A binder for this site on the DUF1311 domain-containing protein from Oceaniovalibus sp. ACAM 378 has to cover largely helical ground where nonpolar and charged side chains lie close together. Burying the first kind is favorable, but burying the second without a partner is costly. Every structure and binding effect described here is computed, and none is measured.

Target sequence: MMRFMLCVLAILPLPLMAQTTAQSAQFVDCARAQTQVDLNFCAAQDWREADVMLNDLWPLAMNMARSLGSTNGIAASDLLRDAQRAWIVYRDAACAAESQLVAGGSMMGQVAGECLARITRARSAELRLFLPDR

Starting nanobody sequence: EVQLVESGGGLVQPGGSLRLSCAASGFFFLAYGMSWVRQAPGKGLEWVSYIGGLFDNTNYADSVKGRFTISRDNSKNTLYLQMNSLRAEDTASYYCARLSPSGRYFDVWGQGTLVTVSS

The two are predicted to dock like this:
Amino acid sequence: MMRFMLCVLAILPLPLMAQTTAQSAQFVDCARAQTQVDLNFCAAQDWREADVMLNDLWPLAMNMARSLGSTNGIAASDLLRDAQRAWIVYRDAACAAESQLVAGGSMMGQVAGECLARITRARSAELRLFLPDR
Amino acid sequence: EVQLVESGGGLVQPGGSLRLSCAASGFFFLAYGMSWVRQAPGKGLEWVSYIGGLFDNTNYADSVKGRFTISRDNSKNTLYLQMNSLRAEDTASYYCARLSPSGRYFDVWGQGTLVTVSS
Repeated sequence: MMRFMLCVLAILPLPLMAQTTAQSAQFVDCARAQTQVDLNFCAAQDWREADVMLNDLWPLAMNMARSLGSTNGIAASDLLRDAQRAWIVYRDAACAAESQLVAGGSMMGQVAGECLARITRARSAELRLFLPDR
Repeated sequence: EVQLVESGGGLVQPGGSLRLSCAASGFFFLAYGMSWVRQAPGKGLEWVSYIGGLFDNTNYADSVKGRFTISRDNSKNTLYLQMNSLRAEDTASYYCARLSPSGRYFDVWGQGTLVTVSS
């Protein structure tokens, strides 16, 4: 008997505890981070910032893609969406591979996080090509 | 495809222990923050615990501090919840959930595993 799994995308009123927990990590001055734990945290924060910036651009790029319409029955917005989905898979795989340069070490979080941030910012630059006033 | 599959639930007496597991597949597990969230029968969702991606910081709801321990094994793509000193109020379905990179919402959920604490 298959259970119907309804993923409700409606935000549960997630307690602020989930966000507070993610942000309740110890204070780290990332300009002066020295321990490996702090460097891993700072790489994670850098990726978070890059992701926010990309997600701010995404709807603008998609609006532009929608305005381009379709060519030969293929919508430009579908092509961009498919590219973004493939890019997420590439980003994660590339950074998983890059983290293997320090496999088994405490630096894996830093290497992976720096890779994720770098690739995410590069993707944001690509998405800006879709904006009308670049 | 991205999946989270919980296991390890069951019936246990008060004061007992259980360890829950969550097998993750289809994504770069190391990178993502993970949580346990529970739902008691007839009640809403309650966040239980969090462990960070990349730097593995942890935090707990006040109701479980000192009794529950979240951990992860990135080489096995597995999240754990060790539950000790279980009480009747811990009876719930326990869900494994992946946080978005921003940490603001859960973008992937497991099916849940039932924990019943009863005499």

Residues are numbered sequentially along each chain, without antibody numbering conventions. Each trial makes one substitution in the baseline, the best binder so far.

## Trial 1

Q: The binder's Leu54, in CDR2, rests on the target's Ala44, Trp47, Gly109 and Gly113. What does changing leucine 54 to glutamine do?

A: The variant is predicted to bind far worse, and no reliable pose emerges. This nonpolar patch probably offers a buried amide too few hydrogen bonds.

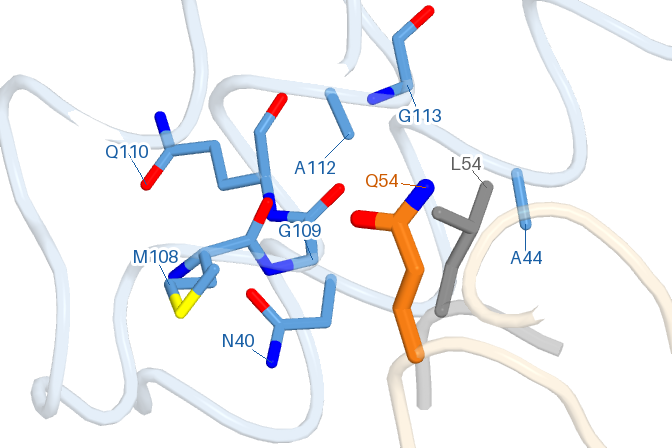
Leucine 54 to glutamine, overlaid on the baseline pose near target Ala44 and Gly109, with the old side chain gray, the new orange and target residues blue. Only one of the repeated predictions is pictured each time, with dashes for its possible hydrogen bonds; some don't hold up in repeat predictions, and the text doesn't count them.

## Trial 2

Q: Gly103 in CDR3 grazes the target's Ala18 and Gln19. What follows from glycine 103 to glutamate?

A: The modelled interaction gets stronger, and Glu103 joins the baseline. The binder repositions, and the new carboxylate forms a salt bridge with target Arg48, the likely source of the gain. Binder Ser102 also adds a backbone hydrogen bond to target Asp51.

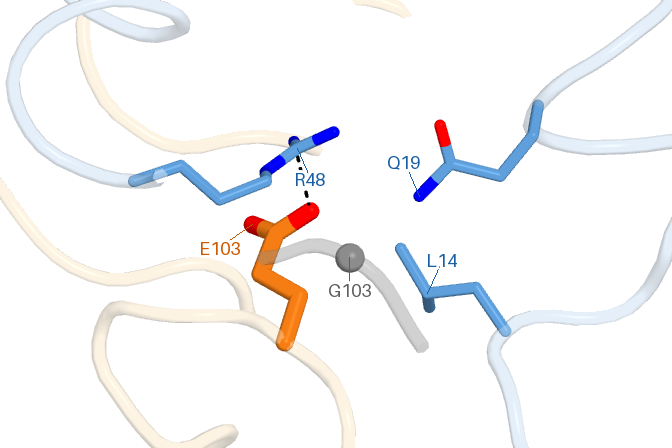
Glycine 103 to glutamate, with target Leu14, Gln19 and Arg48.

## Trial 3

Q: Gly53 in CDR2 lightly touches the target's Ala44. How does glycine 53 to phenylalanine fare?

A: Predicted binding is much worse, with no dependable placement. The ring may lack room, or the loop may need glycine's flexibility.

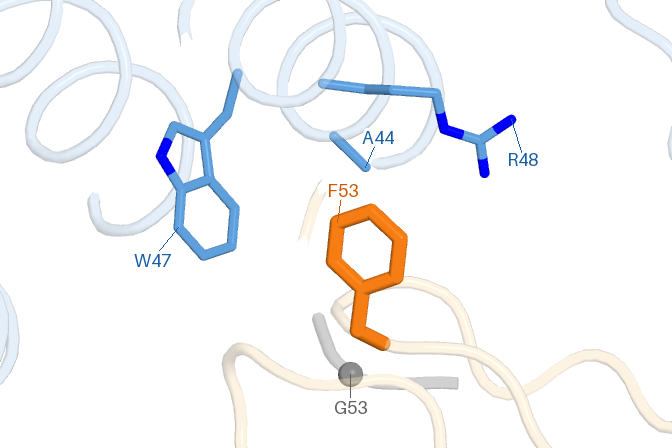
Glycine 53 to phenylalanine, with target Ala44, Trp47 and Arg48.

## Trial 4

Q: Leu30 in CDR1 just reaches the target's Met108 and Ala112. What about leucine 30 to phenylalanine?

A: This design is predicted to bind better and becomes the baseline. Phe30 lies against target Met108, Gly109 and Ala112, while binder Leu54 gains target Trp47 and Ala112. Glycine and alanine leave a helix face exposed, which probably suits a broad ring.

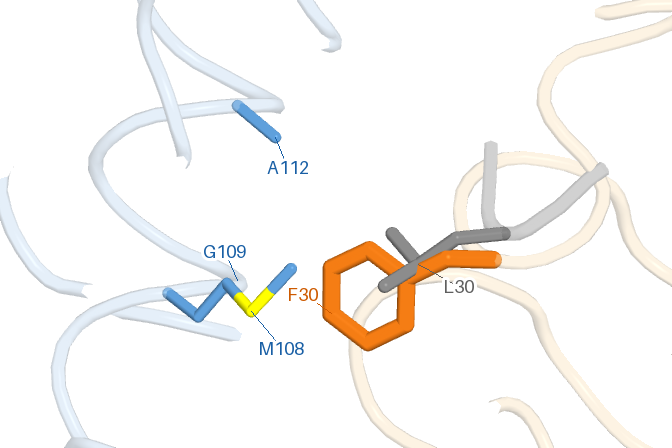
Leucine 30 to phenylalanine, with target Met108, Gly109 and Ala112.

## Trial 5

Q: Ser100 in CDR3 has no lasting contact with the target. Does serine 100 to threonine matter?

A: Predicted binding is about the same, so serine stays. Threonine finds no steady partner either.

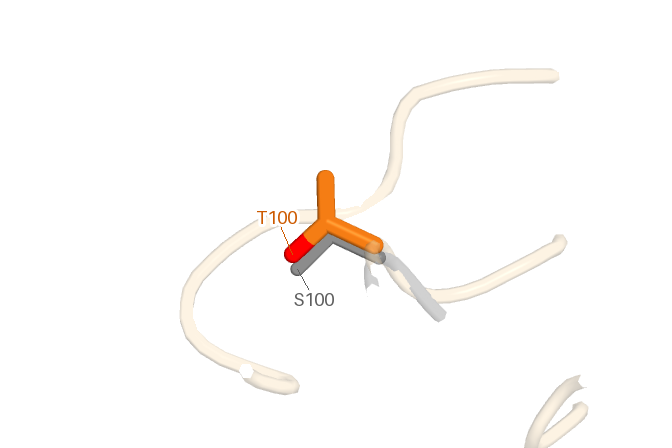
Serine 100 to threonine, with no target residue near enough to draw.

## Trial 6

Q: Arg104 in CDR3 leans on the target's Val52. What comes of arginine 104 to phenylalanine?

A: The modelled interaction holds level, and arginine is retained. The ring also meets Val52, suggesting that this contact needs no charge. The pose moves, and gains and losses elsewhere may cancel.

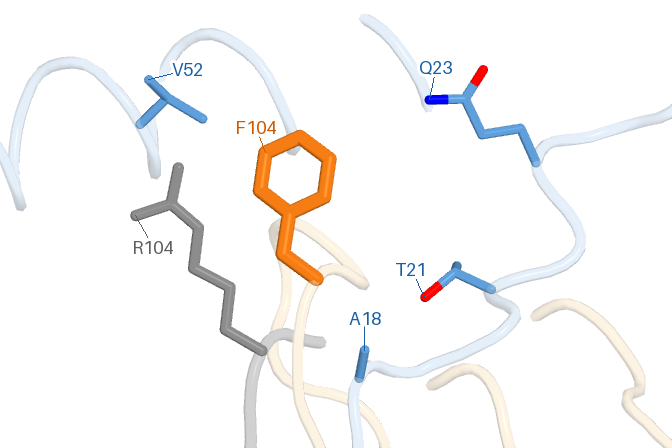
Arginine 104 to phenylalanine, with target Ala18, Thr21, Gln23 and Val52.

## Trial 7

Q: Tyr105 in CDR3 brushes the target's Leu14. What is the effect of tyrosine 105 to phenylalanine?

A: Little changes in predicted binding, and the baseline stands. Phe105 only skims target Leu9, and the hydroxyl appears dispensable.

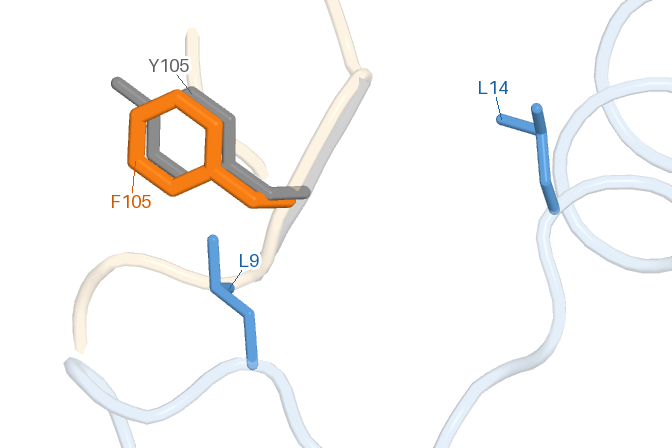
Tyrosine 105 to phenylalanine, with target Leu9 and Leu14.

## Trial 8

Q: Phe28 in CDR1 covers the target's Asp92, Cys95, Ala96 and Ala112. How does phenylalanine 28 to valine compare?

A: The modelled interaction gets weaker. Valine reaches only Asp92 and Ala96, the pose shifts, and binder Phe30 loses target Met108 and Gly109. The larger ring seems to hold its neighbor in place too.

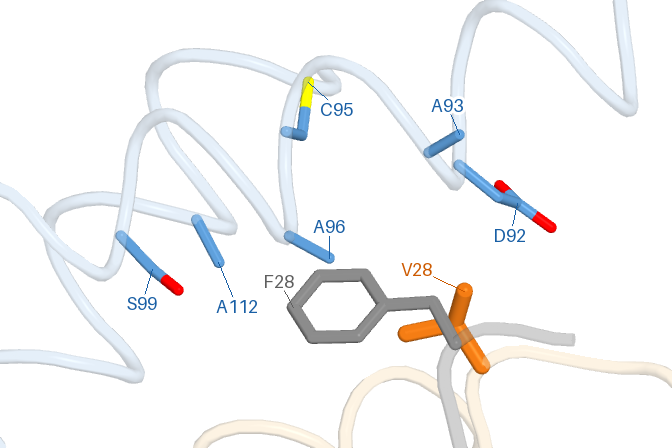
Phenylalanine 28 to valine, with target Asp92, Cys95, Ala96 and Ala112.

## Trial 9

Q: With Phe28 still on those four target residues, what happens with phenylalanine 28 to asparagine?

A: It is predicted to bind far worse. Asparagine keeps only target Asp92, and the same Phe30 contacts disappear. Being polar as well as small likely makes it a poorer cover than valine.

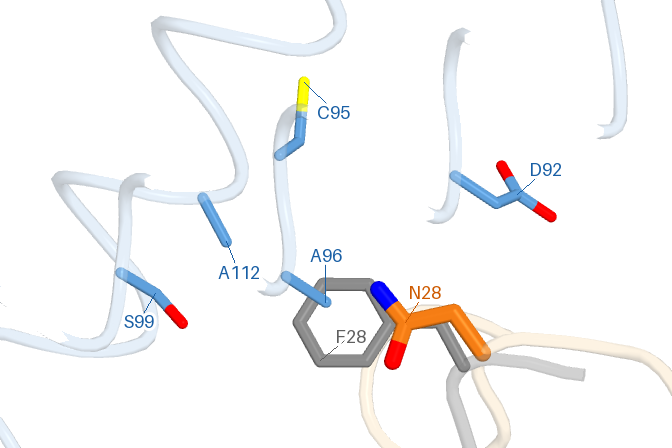
Phenylalanine 28 to asparagine, with target Asp92, Cys95, Ala96 and Ala112.

## Trial 10

Q: The binder's Glu103 lies against the target's Arg48 and pairs with its charge. What does glutamate 103 to proline bring?

A: The modelled interaction gets much weaker, leaving no trustworthy pose. Proline cannot form the salt bridge, but neither could the original glycine, so its rigid backbone may also distort CDR3.

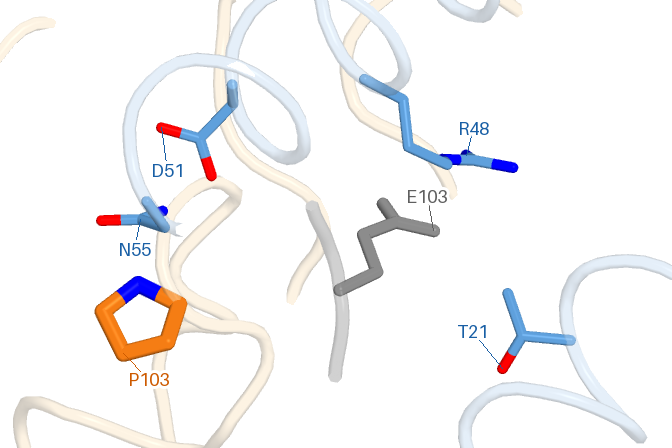
Glutamate 103 to proline, overlaid on the baseline pose near target Arg48 and Asp51.

## Trial 11

Q: The binder's Leu54 now contacts the target's Ala44, Trp47, Gly109, Ala112 and Gly113. Where does leucine 54 to isoleucine lead?

A: Predicted binding is comparable, and leucine remains. Isoleucine settles on target Asn40, Ala44 and Gly109, so a different nonpolar shape seems tolerable here.

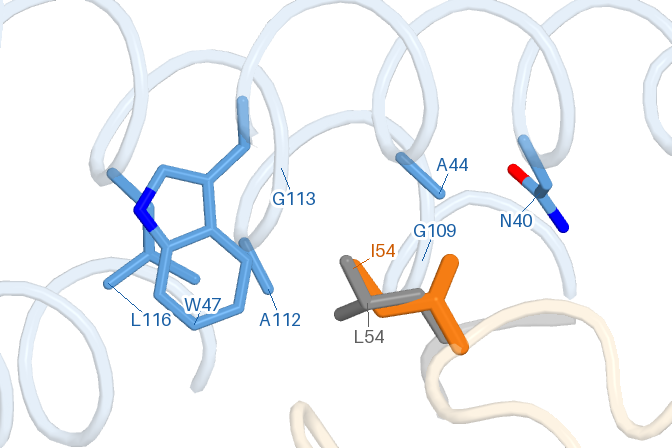
Leucine 54 to isoleucine, with target Asn40, Ala44, Trp47 and Gly109.

## Trial 12

Q: Val108 in the binder's CDR3 makes no persistent target contact. What results from valine 108 to tyrosine?

A: The modelled interaction is essentially unchanged, so valine is kept. Even the longer side chain finds nothing to hold.

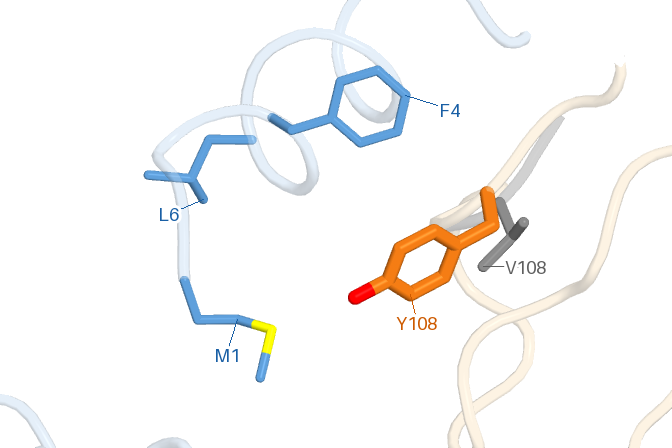
Valine 108 to tyrosine, with target Met1, Phe4 and Leu6.

## Trial 13

Q: Tyr32 in CDR1 sits against the target's Trp47 and Asp92, hydrogen-bonding to Arg91 and Asp92. How does tyrosine 32 to threonine perform?

A: The variant is predicted to bind worse. Thr32 has no stable contact, and binder Ala31 loses target Trp47. Threonine has a hydroxyl too, but is probably too short to deliver it.

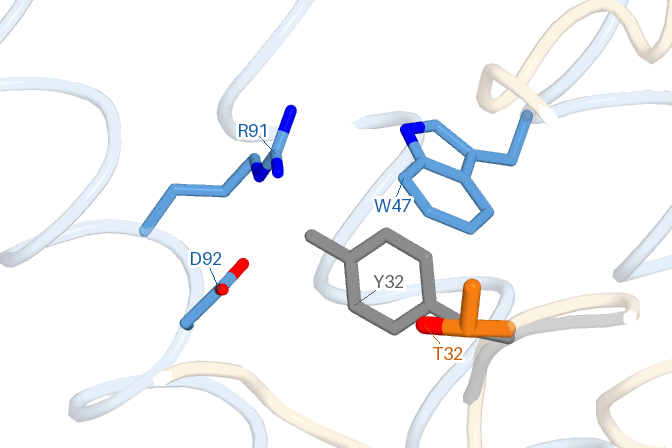
Tyrosine 32 to threonine, with target Trp47, Arg91 and Asp92.

## Trial 14

Q: The binder's Leu54 still spans the target's Ala44, Trp47, Gly109, Ala112 and Gly113. What does leucine 54 to phenylalanine do?

A: The modelled interaction gets stronger, and Phe54 enters the baseline. The ring meets the same residues, plausibly filling the space more fully. Binder Phe28 also gains contact with target Met108 and a backbone hydrogen bond to Asp92.

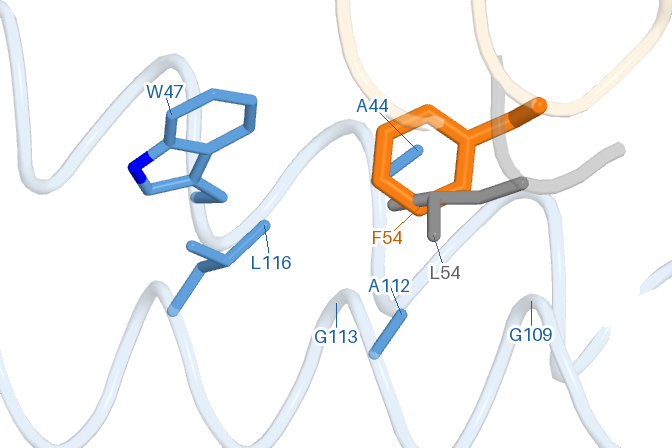
Leucine 54 to phenylalanine, with target Ala44, Trp47, Gly109, Ala112 and Gly113.

## Trial 15

Q: The binder's Phe30 rests on the target's Met108, Gly109 and Ala112. With Phe54 present, what follows from phenylalanine 30 to leucine?

A: Predicted binding is far worse. Leucine only grazes Met108, and the binder shifts: its Phe28 loses target Met108, and its Phe54 loses target Trp47 and Gly113. The three rings appear to support one another.

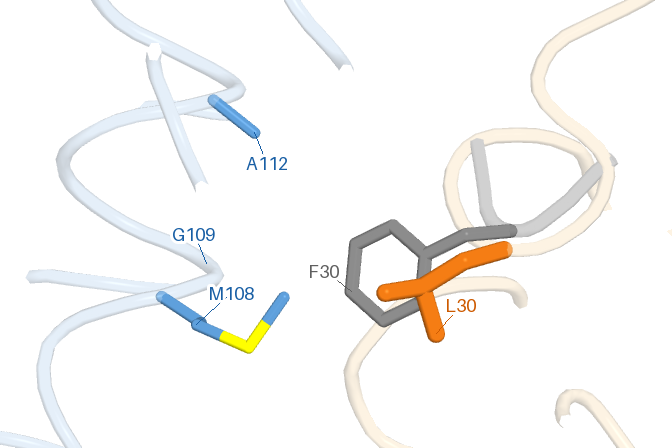
Phenylalanine 30 to leucine, with target Met108, Gly109 and Ala112.

## Trial 16

Q: Ser102 in CDR3 makes faint contact with the target's Asp51 and Val52. What about serine 102 to tyrosine?

A: The design is predicted to bind much worse and has no convincing pose. Tyrosine may be too bulky so near the helix.

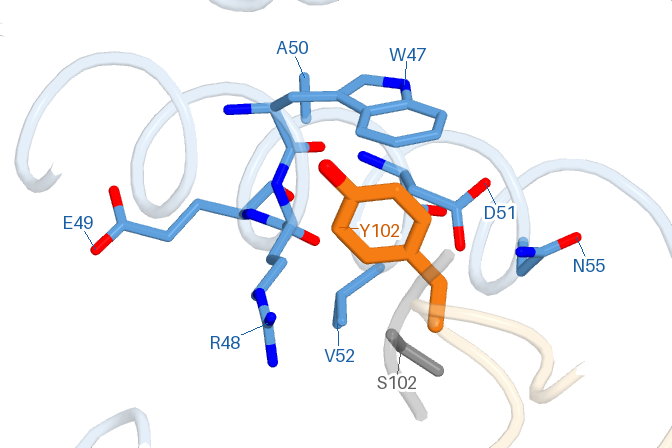
Serine 102 to tyrosine, overlaid on the baseline pose near target Arg48, Asp51 and Val52.

## Trial 17

Q: Phe106 in CDR3 presses on the target's Leu14. How does phenylalanine 106 to valine turn out?

A: The modelled interaction stays much the same, and phenylalanine remains. Valine only brushes target Val8 and Leu14, suggesting that this packing contributes little.

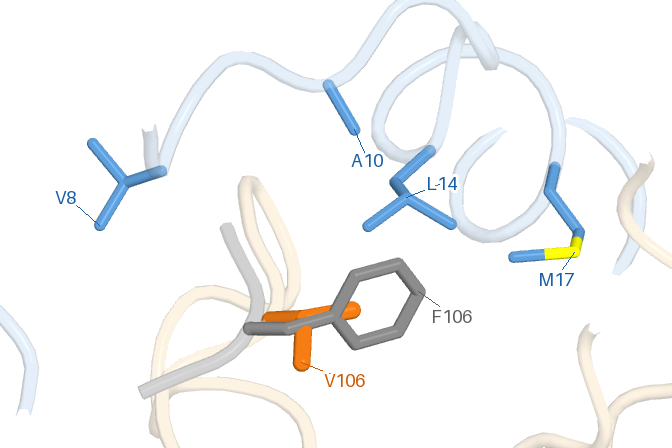
Phenylalanine 106 to valine, with target Val8, Ala10, Leu14 and Met17.

## The design and its target

The best design combines glycine 103 to glutamate, leucine 30 to phenylalanine and leucine 54 to phenylalanine. It is predicted to bind far better than the start, with a confidently modelled interface.

Final nanobody sequence: EVQLVESGGGLVQPGGSLRLSCAASGFFFFAYGMSWVRQAPGKGLEWVSYIGGFFDNTNYADSVKGRFTISRDNSKNTLYLQMNSLRAEDTASYYCARLSPSERYFDVWGQGTLVTVSS

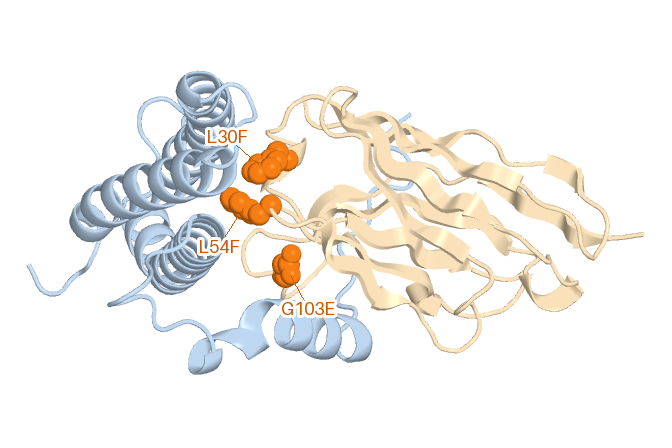
The final complex, with the target pale blue, the binder pale orange and the substituted side chains as orange spheres.

The predictions favor phenylalanines at binder positions 28, 30 and 54, covering a largely nonpolar target surface that includes Trp47, Ala96, Met108, Gly109 and Ala112. They also favor polar groups with partners in reach: binder Tyr32 for target Arg91 and Asp92, and binder Glu103 for target Arg48. The binder's Ala31, Phe55 and Pro101 add packing, though no trial tests them.

The models argue against smaller side chains at binder positions 28, 30 and 32, amides at 28 and 54, bulky rings at 53 and 102, and proline at 103. They are largely indifferent to the substitutions tried at 100, 104, 105, 106 and 108.